Designing a minibinder against the methyltransferase RsmD

The target is RsmD, the bacterial enzyme that methylates guanine 966 of 16S ribosomal RNA. The site spans several of its β-strands and the helices beside them, where a hydrophobic patch lies among charged side chains, many of them basic. All structures and outcomes described here come from computation, and none has been measured in an experiment.

Target sequence: MRVTGGMVKGHRLIKIKGPHIRPTADMVRNSIFNILGQTLTGVTVLDLFAGTGSLGIECLSRGAKRAVFIDNSRRALAIIKKNLTICGLEELSMVVREQLPKGLSRIRNLGCGQFDLVFIDPPYGKGYIEPTMNKLVESVLLTHDAMVVAESSTSANDPLPCKIPYFRLQQTRSYGSTVIGFYSSHGGIVT

Starting binder sequence: MMTRKEIIEDKAEEFSRLLENYGELKETLRKKGKLSEFQRQTLNGIEKRMPELIEFFKEEAKK

Backbone model:
Amino acid sequence: MRVTGGMVKGHRLIKIKGPHIRPTADMVRNSIFNILGQTLTGVTVLDLFAGTGSLGIECLSRGAKRAVFIDNSRRALAIIKKNLTICGLEELSMVVREQLPKGLSRIRNLGCGQFDLVFIDPPYGKGYIEPTMNKLVESVLLTHDAMVVAESSTSANDPLPCKIPYFRLQQTRSYGSTVIGFYSSHGGIVT
Amino acid sequence: MMTRKEIIEDKAEEFSRLLENYGELKETLRKKGKLSEFQRQTLNGIEKRMPELIEFFKEEAKK
Repeated sequence: MRVTGGMVKGHRLIKIKGPHIRPTADMVRNSIFNILGQTLTGVTVLDLFAGTGSLGIECLSRGAKRAVFIDNSRRALAIIKKNLTICGLEELSMVVREQLPKGLSRIRNLGCGQFDLVFIDPPYGKGYIEPTMNKLVESVLLTHDAMVVAESSTSANDPLPCKIPYFRLQQTRSYGSTVIGFYSSHGGIVT
Repeated sequence: MMTRKEIIEDKAEEFSRLLENYGELKETLRKKGKLSEFQRQTLNGIEKRMPELIEFFKEEAKK
């Protein structure tokens, strides 16, 4: 597993080993970032169910201002910290242990601000995607132009929400059984 | 709707998570002698929130 673009392109990331953890493939990750844009300069990132941290690290490599990585697994958090050290990205990062989606309200209380780009990559089949999106809005964690990128699987009966308050599904991409949804946040938020 | 017991348990869990994050930031500061602007901002947020939770628990203990 390697960083696919940006300042630390080619750095090898440590994987989480286990039957319940699946890292996003390098090709899928590169395709996501081709859609998001060539550079993420100034973007604030929230990597939920972060696993190895590969999505947030990719953002930082591509110029993101800072990233917060959230997972409930102490093992995942240790791997994220090691990967941040490998890439020299520690100072742009906060690694936080929280149960999701419930703990999102507590992230607000940490004073980390709001986020322009959020990844939701939960365990398949648990129904976490829609409650997490709702909790992001309830916890006031999104900037007015925020984008949410959510990953699901057709094989796990955990479909991406098509109609969800405060979000618009802009596009989807499929990579085998993996489906990625790109949502903009514009309901209820007016500038 | 949360019961009183559920509210107390939720705030206790929040306090526990804040202590973990606080400890890690303090360890970084001790080992490296500094925190980044982002890490300092988060530490300040934790230091603001913890007294609020302590005050909540003090009030509950009076009941």

The 63-residue binder meets the site with two helices and the loop between them. On its first helix, Asp10, Glu13, Glu20 and Glu24 form salt bridges with arginines and lysines of the target. On its second, Phe38 and Thr42 rest against target Met94, and Ile46 against target Leu110. Each trial alters the best design so far, called the incumbent, and is compared with it.

1. Could Gly45→Ala, in the binder's second helix, weaken the predicted interaction with the target? Result: Unlikely; it is expected to strengthen it greatly. Glycine only grazes target Asn109 and Leu110, whereas alanine sets its methyl group against Leu110. Binder Gln41 loses a hydrogen bond to the backbone of target Gly111. The methyl probably fills a small hydrophobic gap, and alanine's preference for helices may also steady this stretch of the binder. The Ala45 design becomes the incumbent.

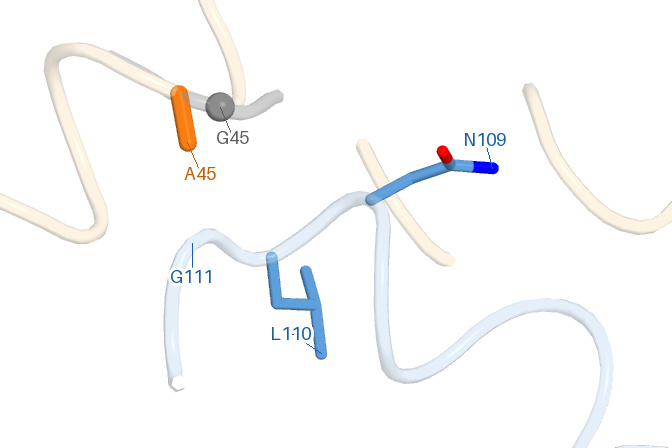
Gly45→Ala is shown with the old residue in gray, the new side chain in orange, and target Asn109, Leu110 and Gly111 in blue. These views use one predicted model apiece and draw its polar contacts as dashes; some don't hold up in repeat predictions, and the text doesn't count them.

2. Will Arg17→Met, in the first helix, let the modelled binder engage the target more strongly? Result: Yes, it is predicted to bind more strongly. The arginine lies against target Arg97 and Glu98, with its positive charge close to those of Arg97 and Arg106. Methionine is neutral and flexible, and it settles among target Val96, Glu98, Arg106 and Leu110. Relief of charge repulsion and better hydrophobic contact may both contribute. Elsewhere, binder Glu14 gains contact with target Asn109, while binder Glu20 loses its salt bridge to Arg97 and binder Phe38 parts from Val68. Met17 is carried forward.

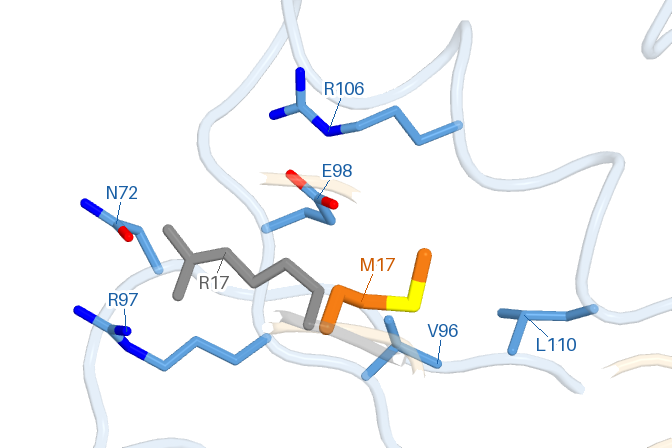
Arg17→Met is shown among target Val96, Arg97, Glu98, Arg106 and Leu110.

3. Is Phe38→Asp, near the start of the second helix, predicted to be a gain-of-affinity substitution? Result: No, computed affinity falls sharply. The phenylalanine ring nestles against target Arg66, Leu92, Ser93, Met94 and Cys112. Aspartate exchanges that packing for a salt bridge with Arg66, and binder Met17 shifts from target Val96 and Arg106 toward Arg97. The charge pair apparently cannot repay the loss of a broad nonpolar surface. The incumbent keeps Phe38.

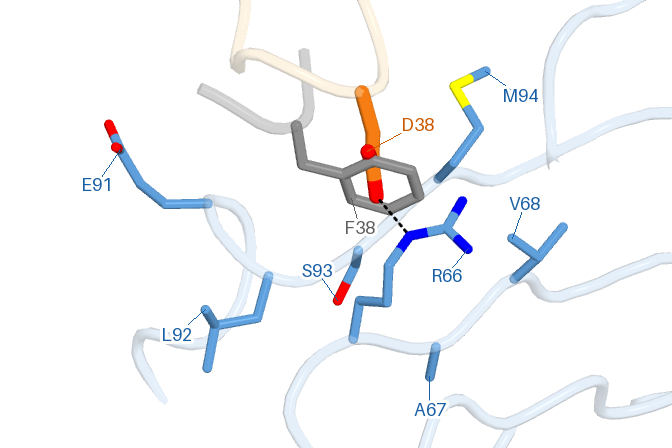
Phe38→Asp is shown beside target Arg66, Leu92, Ser93 and Met94.

4. Could Asn21→Arg, in the first helix, weaken the modelled interaction? Result: Yes, it is predicted to weaken it. The asparagine touches target Met94 and hydrogen-bonds to the backbone of Val95. Arginine preserves that bond but brings a positive charge near target Lys81. Binder Leu25 also loses contact with Met94, as binder Thr42 does with Leu110. Repulsion and the difficulty of fitting a long side chain here are both plausible causes. The substitution is dropped.

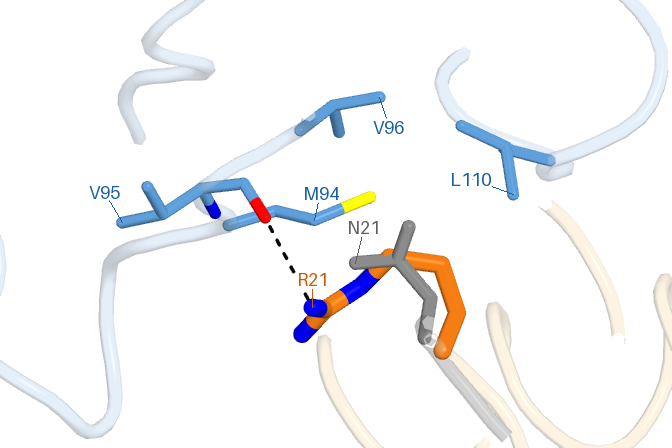
Asn21→Arg is shown with target Met94, Val95, Val96 and Leu110.

5. Will Ala45→Glu, in the second helix, give stronger predicted engagement? Result: No, the binder is expected to engage less strongly. Glutamate still meets target Leu110, as alanine does, and it reaches Gly111 as well, so the contacts alone do not explain the decline. One possibility is that a carboxylate pays a price for shedding water beside a leucine, a cost that a methyl group avoids. Ala45 stays.

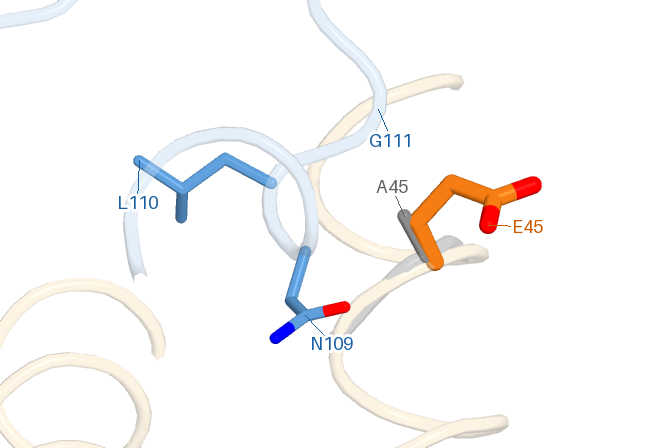
Ala45→Glu is shown next to target Asn109, Leu110 and Gly111.

6. Is Glu20→Phe, in the first helix, a gain-of-affinity substitution in the model? Result: No, it greatly reduces predicted affinity. The glutamate forms a salt bridge with target Arg74, while the ring that replaces it only skims Arg74, Leu77 and Lys81. The binder seems to give up a well-matched charge at a basic part of the site and get little packing in return. The incumbent retains Glu20.

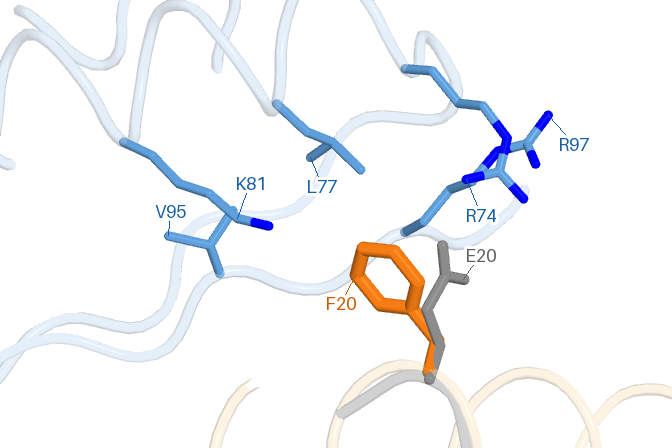
Glu20→Phe is shown with target Arg74, Leu77, Lys81 and Arg97.

7. Could Leu18→Arg, also in the first helix, weaken the computed interaction? Result: Yes, the prediction is for much weaker binding. The leucine makes only glancing contact with target Asn109 and Leu110. Arginine forms a salt bridge with target Glu98, hydrogen-bonds to the backbone of Arg106 and leans on Leu110. However, its charge sits near that of Arg106, binder Met17 loses its hold on Val96 and Arg106, and binder Glu14 no longer packs against Asn109. Repulsion and disturbed neighbours probably outweigh the new bonds. Leu18 remains.

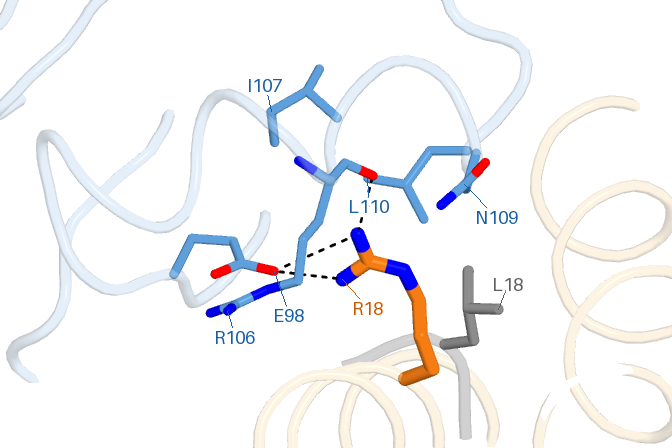
Leu18→Arg is shown near target Glu98, Arg106, Asn109 and Leu110.

8. Will Glu13→Ser in the first helix, together with Ser36→Glu in the loop, let the modelled binder engage more strongly? Result: No, it is expected to engage far less strongly. Serine at position 13 still touches target Arg106 but forfeits the glutamate's salt bridges to Lys102 and Arg106. In the loop, Ser36 lies against target Glu91 and hydrogen-bonds to its backbone, whereas Glu36 confronts it with another negative charge. Among other shifts, binder Ala45 separates from target Leu110. Both substitutions look electrostatically unfavorable, but this trial cannot divide the cost between them. Neither is kept.

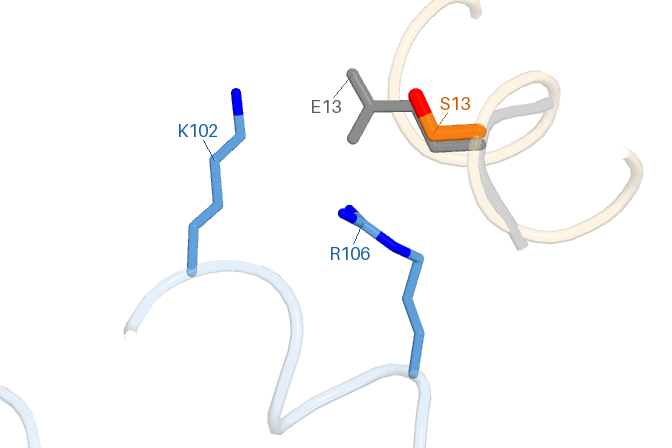
Glu13→Ser is shown with target Lys102 and Arg106.

9. Do Glu20→Lys in the first helix and Ser36→Thr in the loop bring a predicted gain in affinity? Result: No, modelled affinity drops steeply. The salt bridge from position 20 to target Arg74 disappears, and lysine finds no lasting partner. Threonine stays against target Glu91 but lacks the serine's hydrogen bond to its backbone. Binder Lys32 also loses its salt bridge to target Glu90. The outcome fits the preference for an acid at position 20 suggested by trial 6, although the loop substitution may share the blame. The incumbent stands.

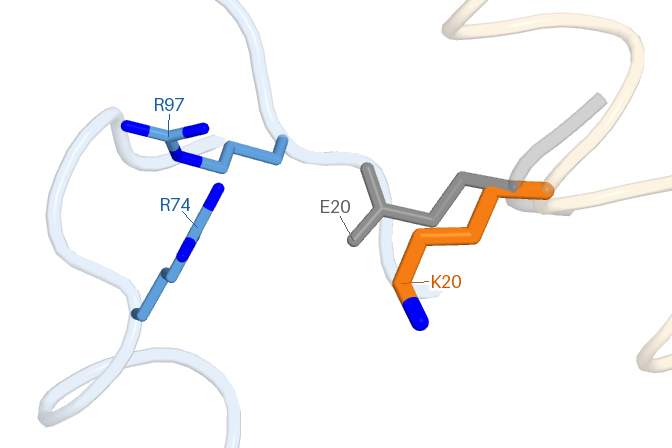
Glu20→Lys is shown beside target Arg74 and Arg97.

10. Could Asn21→Phe and Phe38→Met, one on each helix, weaken the predicted interaction? Result: Yes, they are expected to weaken it greatly. Phenylalanine at position 21 gives up the hydrogen bond to target Val95 and spreads over Met94, Val96 and Leu110. Methionine at position 38 keeps contact with target Arg66, Ser93 and Met94 but misses Leu92 and Cys112. A flexible chain may be a poor stand-in for the flat ring at 38, or the new ring at 21 may be too bulky; the effects cannot be separated here. Both substitutions are discarded.

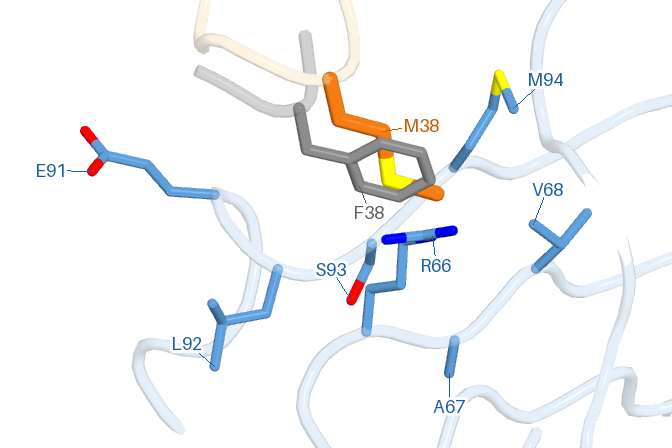
Phe38→Met is shown with target Arg66, Leu92, Ser93 and Met94.

11. Will Phe38→Pro let the second helix engage the target more strongly in the model? Result: No, predicted binding is far weaker. Proline touches only target Ser93, abandoning the ring's contacts with Arg66, Leu92, Met94 and Cys112. Binder Glu20 regains its salt bridge to target Arg97, while binder Met17 slips off Val96 and Arg106. Although proline is nonpolar, it is probably too compact to cover this surface, and it also constrains the backbone. Phe38 stays in place.

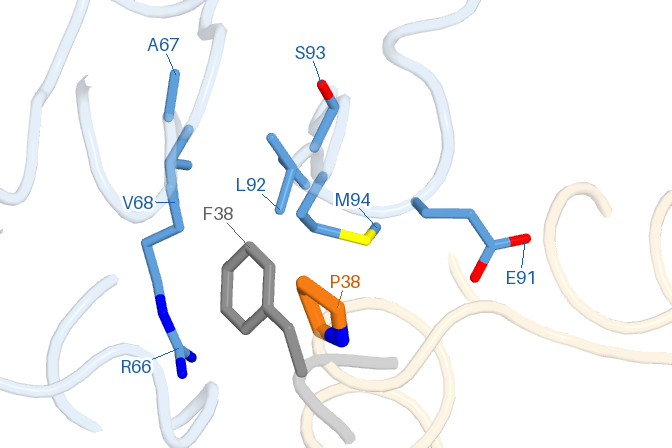
Phe38→Pro is shown near target Arg66, Leu92, Ser93 and Met94.

12. Are Met17→Ser in the first helix and Phe38→Gln in the second predicted to be a gain-of-affinity pair? Result: No, they cause a large fall in computed affinity. Serine replaces the methionine's packing against target Val96, Glu98, Arg106 and Leu110 with a hydrogen bond to Glu98. Glutamine hydrogen-bonds to target Arg66 and the backbone of Gly111 and still touches Met94, but it loses Leu92, Ser93 and Cys112. Both positions trade nonpolar contact for polar bonds, which is a likely source of the loss, though their shares are unknown. Neither substitution is carried forward.

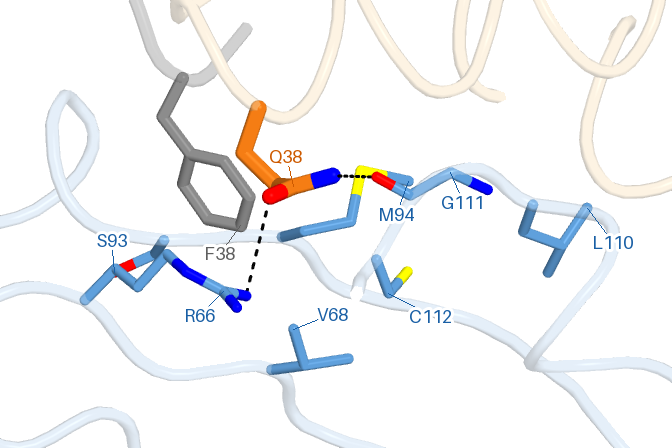
Phe38→Gln is shown with target Arg66, Met94, Gly111 and Cys112.

13. Could Phe56→Tyr, toward the end of the second helix, weaken the modelled interaction? Result: Unlikely; predicted binding stays about the same. Neither ring makes persistent contact with the target, so the added hydroxyl presumably has little chance to affect the interface. The incumbent keeps Phe56.

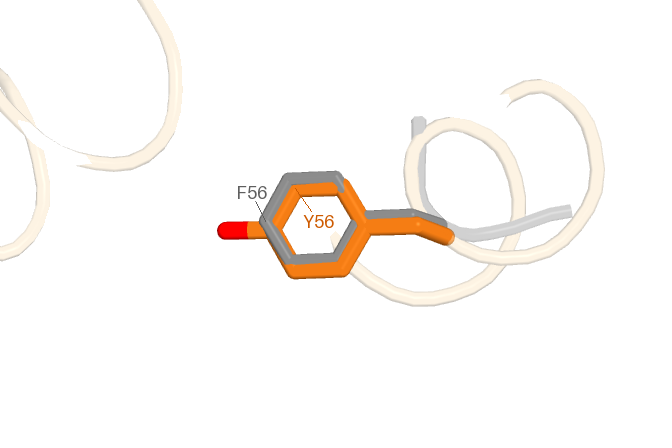
Phe56→Tyr is shown with no target residue close enough to be drawn.

14. Will Asn21→Thr and Glu24→Asp, about a turn apart on the first helix, let the modelled binder engage more strongly? Result: Yes, it is expected to engage more strongly. Threonine gives up the asparagine's contacts with target Met94 and Val95 and rests against Leu110 instead. Aspartate maintains the salt bridge to target Lys81 with a shorter side chain. Meanwhile, binder Glu20 gains packing and a salt bridge with target Arg97, and binder Gln39 hydrogen-bonds to the backbone of target Glu90. The more compact side chains may let the binder seat itself better, but neither can be credited alone. Both join the incumbent.

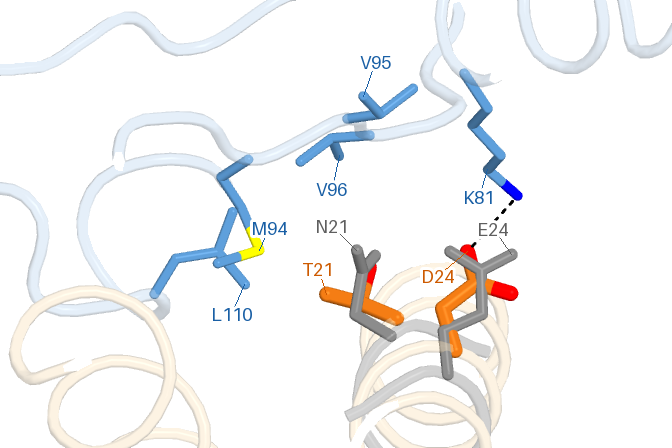
Asn21→Thr and Glu24→Asp are shown with target Lys81, Met94, Val95 and Leu110.

15. Is Thr21→Val, in the first helix, a gain-of-affinity substitution in the model? Result: No, predicted affinity is essentially unchanged. Valine has nearly the shape of threonine, with a methyl in place of the hydroxyl. It keeps the contact with target Leu110 and adds Met94 and Val96, yet the extra packing brings no clear benefit. Compact shape may matter more than polarity at this position. Thr21 is retained.

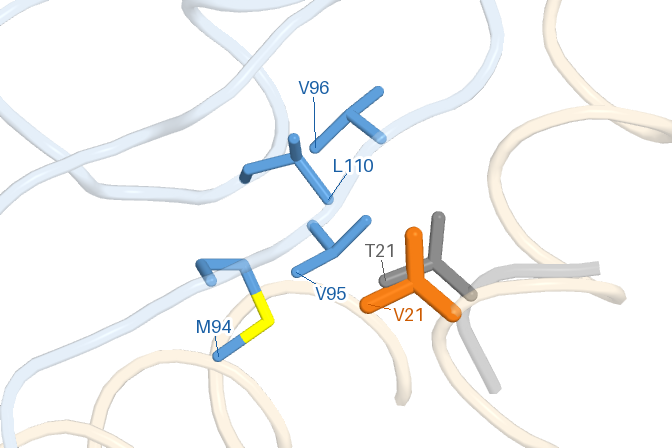
Thr21→Val is shown beside target Met94, Val95, Val96 and Leu110.

16. Could Phe38→Gln, made alone in the second helix, weaken the computed interaction? Result: Yes, it is predicted to weaken it severely. Glutamine lies against target Arg66 and hydrogen-bonds to the backbone of Gly111, but the ring's contacts with Leu92, Ser93, Met94 and Cys112 vanish. Binder Gln41 also loses its hydrogen bond to Arg66. Unlike trial 12, this trial isolates the substitution, and it supports the inference that polar bonds cannot replace broad aromatic packing here. Phe38 is kept.

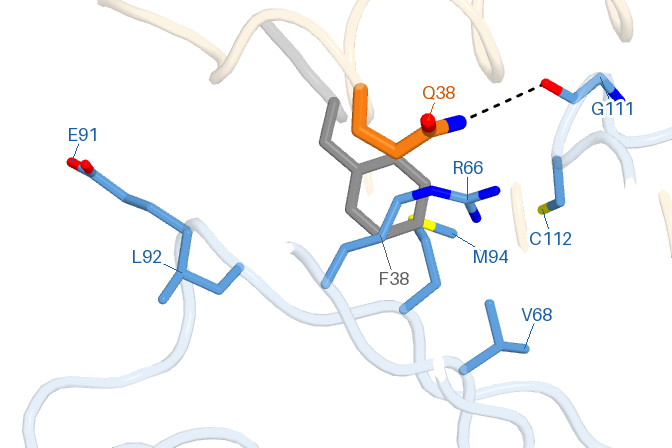
Phe38→Gln is shown among target Arg66, Leu92, Met94, Gly111 and Cys112.

The best design overall is the one from trial 14. It carries Arg17→Met, Asn21→Thr, Glu24→Asp and Gly45→Ala, its interface is modelled with confidence, and it is predicted to bind far better than the starting design.

Final binder sequence: MMTRKEIIEDKAEEFSMLLETYGDLKETLRKKGKLSEFQRQTLNAIEKRMPELIEFFKEEAKK

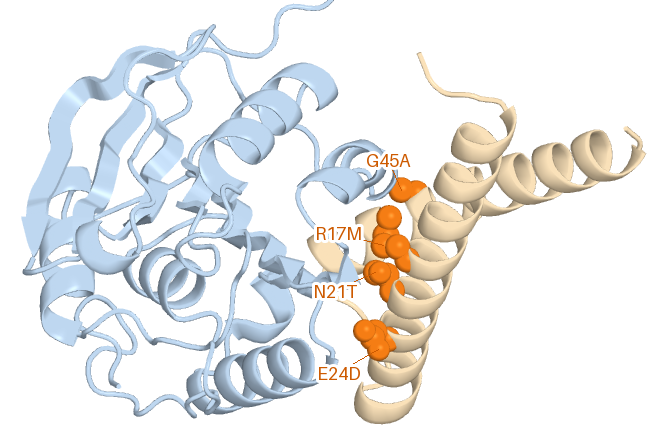
The whole final complex is shown with the target in pale blue, the binder in pale orange, and the side chains that differ from the start as orange spheres.

The predictions favor a binder that covers the site's hydrophobic patch with side chains of fitting size. They call for phenylalanine at binder position 38, against target Arg66, Leu92, Ser93, Met94 and Cys112, since every design that replaces it fares far worse. Around target Val96 and Leu110, they favor methionine at binder position 17, alanine at 45, and a compact threonine or valine at 21, tested only alongside Asp24.

Around that patch, the predictions favor acids facing the target's basic residues. The clearest case is binder Glu20, which pairs with Arg74 and Arg97. The best design also sets Asp24 against target Lys81, Glu13 against Lys102 and Arg106, and Ser36 against Glu91, though none of these is tested alone. The choices to avoid, by these predictions, are arginine at binder positions 17, 18 and 21, glutamate at 45, and any trade of the ring at 38 for a salt bridge or hydrogen bond.